Substitutions in a minibinder against a Paraburkholderia putative acetyltransferase

The target was a putative acetyltransferase from Paraburkholderia.

Target sequence: MNASGVSYQVVSPADQDAYKQFMTDLFDEELETLPDRLATVSDQQWAEFIKRRAGEHSVLYVARHEGRLVGGGGVGRIEQPSREHTVGLALNVAREYRGQGIGRALLVHTLLWAARAPSVERIELEVTANNASAIHLYQSVGFVVEGVKRDAFKKGERLIDLVQMAITGHDVRLPKC

Starting minibinder: MKFDGLSPEEFEKKLEKEYEKVVKKADEEGSEEVYEKAFSELVTEVAYLEAKNGSAKALQILKKKIVETEKRLKKKR

This is the structural model for those sequences.
């Protein structure tokens, strides 16, 4: 039982409006680690996003406090030939709820889901190089740095490196012993 | 908190017992939804404890205990 009263569930279609509002509010916070604007804007685009995240090859967990969505984290399959064994991970927590373990809980739920998903053989992510807390979190659960894309993220007028990290192969799955 | 103040050895034993409770309750009720809810609560509690203590071992322990418990239940069924 967490002391903050936060619960975690896989997103459902009923969460569409709440999730849209959560992401809209998150981008209004002007965080250094987020793009300048939210790309998904129409109700149809949000419905398709939620639908894909309740499927066999992808998952989205939402964190809920007092009926409000305060975080989201999950994986989506890369929809390219020869890349469909790979999922990309994203994690977002509302500013006022950060530092309370919500990101780790979303991450651990997601990784345990992936460990049971037979189609997932690689989990990858990109994180801005100035996000030391996220990099430490990802390393703590087994992500390994694979490289740095120099100046690959632009926030306003600033260029920031993207750090590439992944968990691969049998490290994704449940241990065989 | 169920896991607060435990040594590493006490933590691992407690986690095994709590996961076995999750599996037993779900089995008695015949419900995957009961399993998912109870497991999520367990994962959440462990994740919060690890965030407070800076520990990185809960995911490895959970994966190990899941495998061990499922093997035991598979042999009994």

Nothing was tested at the bench: all structures and effects on binding were computed predictions.

1. V43Q+E45F+E70H had a far looser predicted hold on the target than the parent sequence, here the starting design. Binder V43 had packed against target V108 and H109, and binder E70 had formed a salt bridge with target R116, while E45 had no steady partner. The variant could not be placed reliably. A long polar glutamine may have suited the patch at V108 poorly, but that substitution was not isolated.

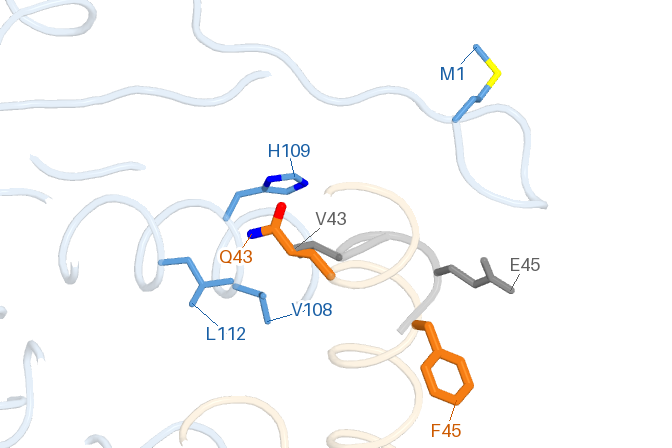
V43Q and E45F with target V108, H109 and L112, showing old side chains in gray, new ones in orange and target residues in blue. These views use one predicted model apiece and draw its polar contacts as dashes; some don't hold up in repeat predictions, and the text doesn't count them.

2. E41P+K64R+I66R sharply decreased the binder's predicted affinity and left its pose uncertain. Binder I66 had rested on target L174, K64 had grazed target P175, and E41 had made no stable contact. Proline could have distorted the binder's second helix, and arginine at 66 put a charge in place of a hydrophobic contact.

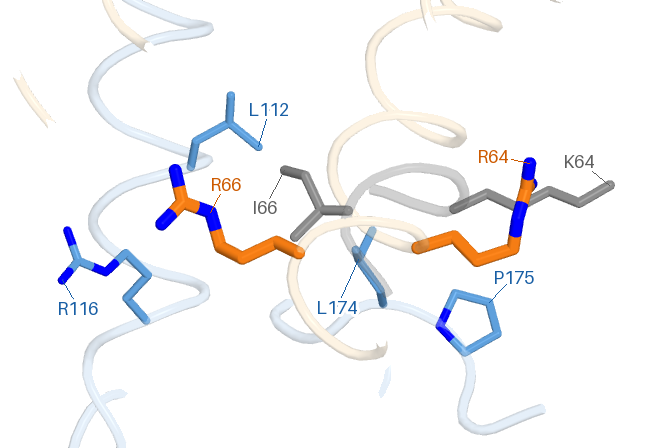
I66R and K64R with target L112, R116, L174 and P175.

3. V43N+A56V+L59Y was predicted to be a much weaker hit than the parent sequence. Besides V43, it altered binder A56, which had sat against target S140, and L59, which had packed against target L111 and L112. No dependable pose emerged, so crowding by the larger side chains at 56 and 59 was only a possibility.

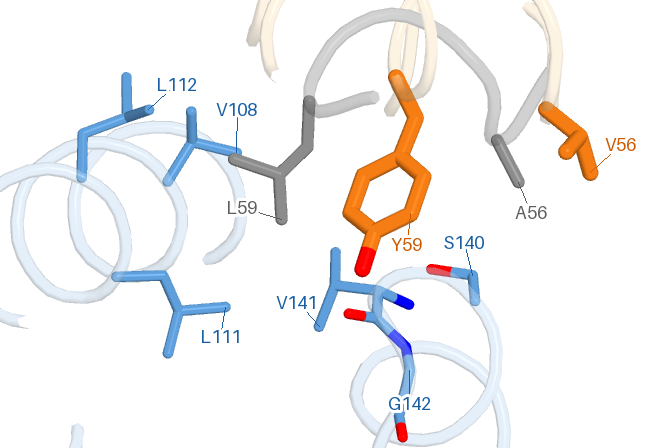
L59Y and A56V, overlaid on the parent's pose, with target L111, L112 and S140.

4. After A56G+L62I+K63A, predicted binding was greatly reduced, with no trustworthy pose. Binder K63 had hydrogen-bonded to the target's D171 backbone and lain against its L174 and P175, while binder A56 had met target S140 and L62 had brushed target L112. Alanine lacks both lysine's reach and its amine, a plausible but unproven cause.

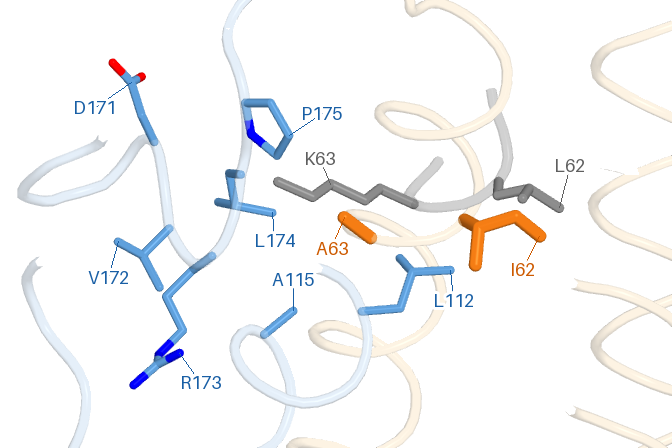
K63A and L62I with target L112, D171, L174 and P175.

5. E45D+L59V+E70D+K71M showed essentially no change in predicted affinity and was not kept. Binder V59 packed against target V108 instead of L111 and L112, while D45, D70 and M71 only skimmed target N2, R116 and C177, respectively. Binder Y48 also lost target Y8. New hydrogen bonds, from the binder's S55 backbone to target R104 and from K63 to the target's V172 backbone, may have compensated.

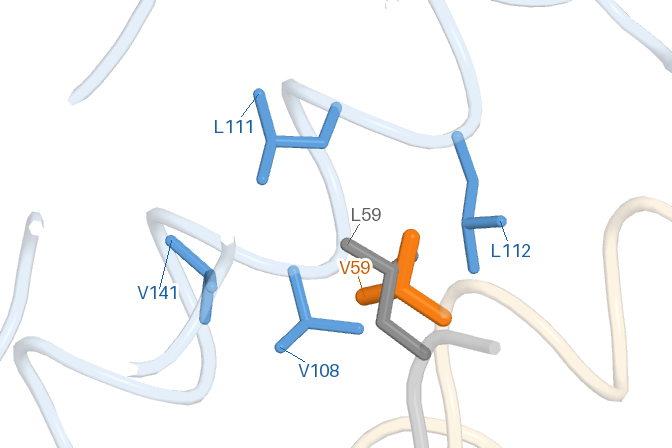
L59V with target V108, L111, L112 and V141.

6. For Y35N+T44L+S55K+L62S, modelled association was strongly disfavored relative to the parent sequence. Binder T44 had packed against target Y8, while Y35, S55 and L62 had lightly touched target R116, R104 and L112, respectively. The variant found no convincing placement. Extra bulk at 44 or lost hydrophobicity at 62 could have contributed.

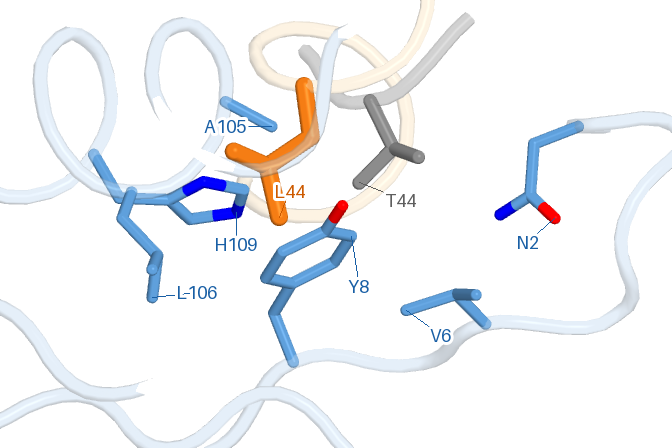
T44L, overlaid on the parent's pose, with target Y8, A105 and H109.

7. K17E+Y48D+A51D had a predicted hold neither firmer nor looser than that of the parent sequence, which stayed in place. Binder Y48 had contacted target N2, Y8, G101 and I102, whereas D48 kept only N2, hydrogen-bonding to its backbone. Binder E17 and D51 had no steady partners. The aromatic ring at 48 thus appeared dispensable, at least in this combination.

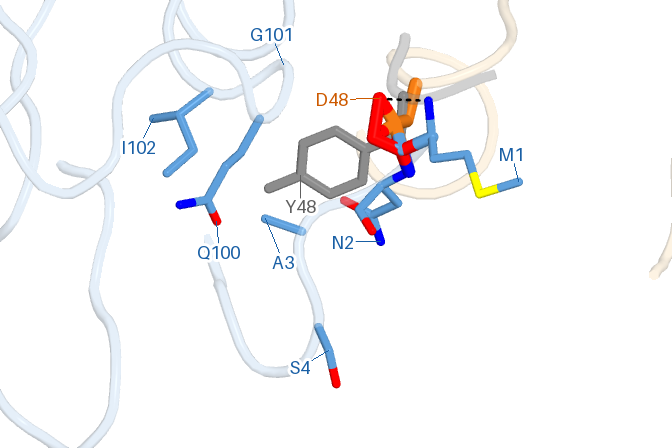
Y48D with target N2, G101 and I102.

8. E41F+V43E+E45K greatly decreased the binder's computed affinity, and no reliable complex emerged. Of the three binder residues, only V43 had been in steady contact, with target V108 and H109. Burying a carboxylate there would be costly because it must shed water, which made V43E the likeliest suspect.

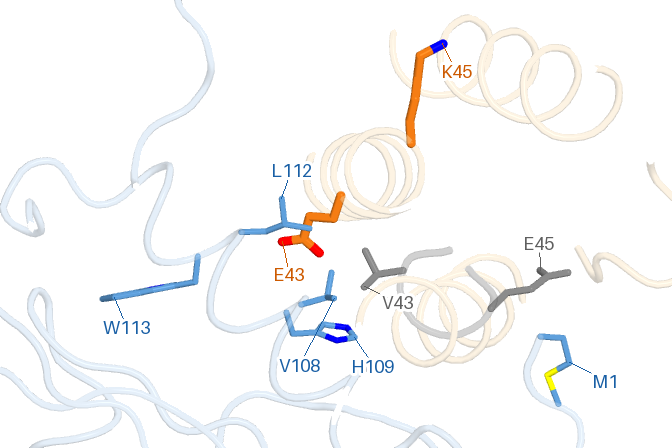
V43E and E45K, overlaid on the parent's pose, with target V108, H109 and L112.

9. D4E+A51E+R77W was predicted to be a much stronger hit and became the parent sequence. Binder A51 had scarcely reached target G101 and R104, but E51 packed against the glycine and formed a salt bridge with the arginine. Binder positions 4 and 77 had no steady contacts before or after, so the bridge was the most plausible explanation, though not isolated. Aspartate at 51 had found no partner in variant 7, suggesting that glutamate's extra methylene supplied the reach.

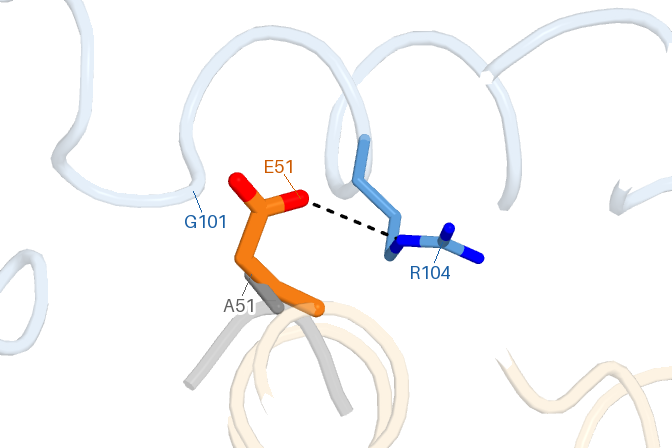
A51E with target G101 and R104.

10. After Y48W+L62M+E70Q, predicted binding fell steeply. In the new parent sequence, binder Y48 had lain against target M1 and N2, and W48 held neither. Binder M62 preserved the contact with target L112, but Q70 gave up the salt bridge to target R116 and merely grazed its L174. Aspartate had been tolerated at both 48 and 70, so bulk at the first or lost charge at the second may have mattered.

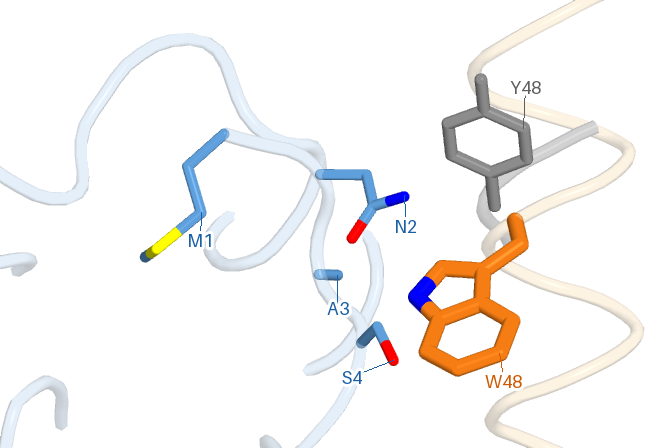
Y48W with target M1, N2, A3 and S4.

11. S40A+V43L+A47G+L62N showed a large loss of predicted affinity and could not be positioned with confidence. Binder S40 had hydrogen-bonded to target H109 and the Y8 backbone, which alanine's side chain cannot do. Binder V43, A47 and L62 had together covered target R104, A105, V108, H109 and L112. Reshaping so much at once probably spoiled the fit against that helix.

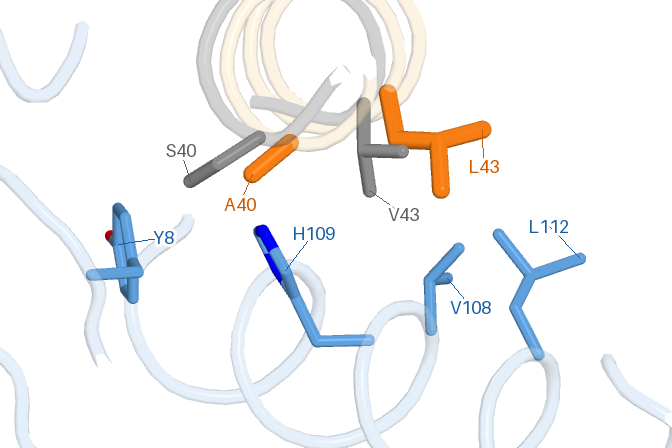
V43L and S40A, overlaid on the parent's pose, with target Y8, V108, H109 and L112.

12. For E50R+E51V+G54N, computed association was heavily disfavored, with no credible pose. Valine could not keep binder E51's salt bridge to target R104, and arginine at 50 may have repelled that same residue. Binder G54, a loop residue lightly touching target R104 and S140, may also have had little room for a side chain.

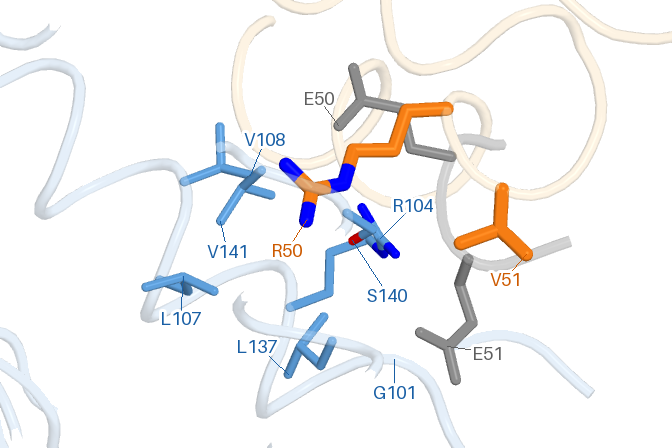
E51V and E50R, overlaid on the parent's pose, with target G101, R104 and S140.

13. V22I+Q60L+K71N had a far looser modelled hold than the parent sequence. Binder Q60 had leaned on target P175, and L60 lost that contact. Binder positions 22 and 71 had no steady partners in either complex, so the contacts offered little explanation for so large a drop.

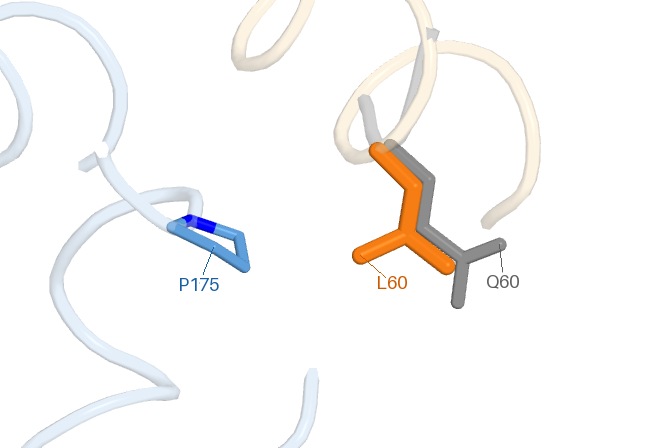
Q60L with target P175.

14. F39L+V43T+E50D+A56G greatly increased predicted affinity and became the parent sequence. Binder T43, branched like valine and similar in size, stayed against target V108, H109 and L112. Binder G56 made a backbone-to-backbone hydrogen bond with target S140, perhaps because losing the methyl allowed a closer approach. Binder T44 and Q60 gained hydrogen bonds to target H109 and the V141 backbone, respectively. Meanwhile, binder L39 let go of target L112, S40 lost its bond to target Y8, and D50 still only brushed target R104. No single substitution could be credited, and A56G had also been part of the much poorer variant 4.

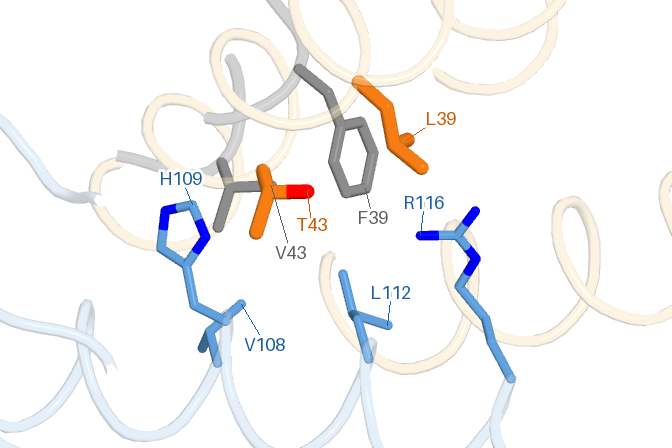
V43T and F39L with target V108, H109, L112 and R116.

15. Y35F+L39N+S55A was predicted to be a much weaker hit than the new parent sequence. Binder F35 packed against target R116, which N39 only skimmed. At target R104, however, both the hydrogen bond from the binder's S55 backbone and the E51 salt bridge disappeared, as did the bridge from binder E36 to target R116. Since alanine has the same backbone groups as serine, the loop may have shifted.

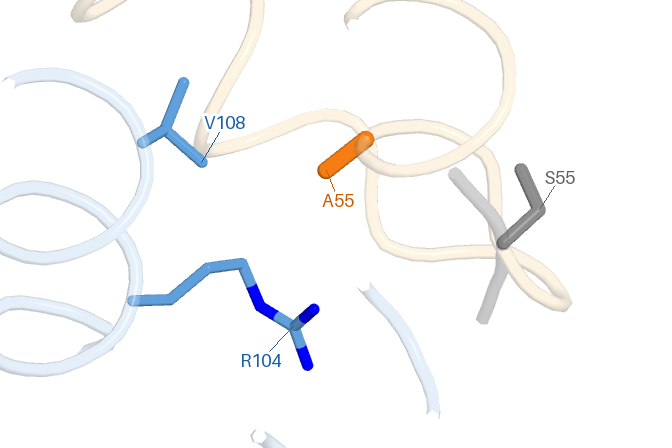
S55A, with the parent overlaid on the variant's pose, beside target R104 and V108.

16. After Y35N+S40H+I66A, predicted binding was reduced, and the parent sequence was retained. Binder H40 hydrogen-bonded to the target's Y8 backbone and packed against its Y8, Y61 and H109, while binder N35 had no steady partner. Binder A66 kept target R116 but lost L112, as binder L59 and K63 also lost L112. Uncovering that leucine may have outweighed the gains, even though binder L39 now reached it.

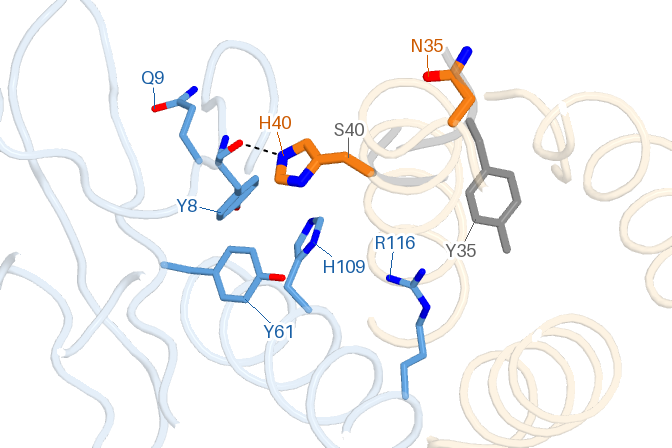
S40H and Y35N with target Y8, Y61, H109 and R116.

The best design overall was variant 14, which carried D4E+F39L+V43T+E50D+A51E+A56G+R77W relative to the start. Its complex was modelled with confidence, and it was predicted to bind far better than the starting design.

Final sequence: MKFEGLSPEEFEKKLEKEYEKVVKKADEEGSEEVYEKALSELTTEVAYLDEKNGSGKALQILKKKIVETEKRLKKKW

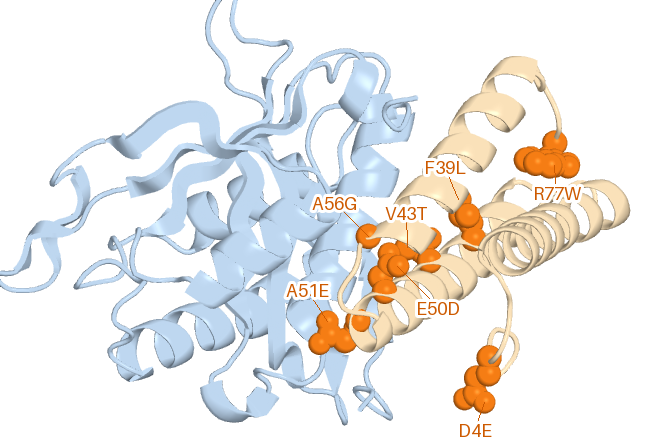
The final complex, with the target in pale blue, the binder in pale orange and side chains that differ from the start as orange spheres.

The predictions favored a binder that covered the target's hydrophobic V108 and L112 with a compact, branched residue at 43 (threonine or valine), a small A47, and aliphatic side chains at 59, 62 and 66. Around that patch they favored acids facing the target's arginines: E51 for R104, and E36 and E70 for R116. Hydrogen bonds completed the interface, from binder T44 to target H109, from the binder's S55 backbone to target R104, and from binder G56, Q60 and the long K63 to the target backbone at S140, V141 and D171, respectively.

The predictions disfavored variants with larger or charged residues at 43, small polar residues at 62, alanine at 63, alanine or arginine at 66, proline in the second helix, replacement of S55 or Q60, or removal of the acid at 51 or 70. Every variant combined several substitutions, so these preferences were inferences about positions rather than isolated effects.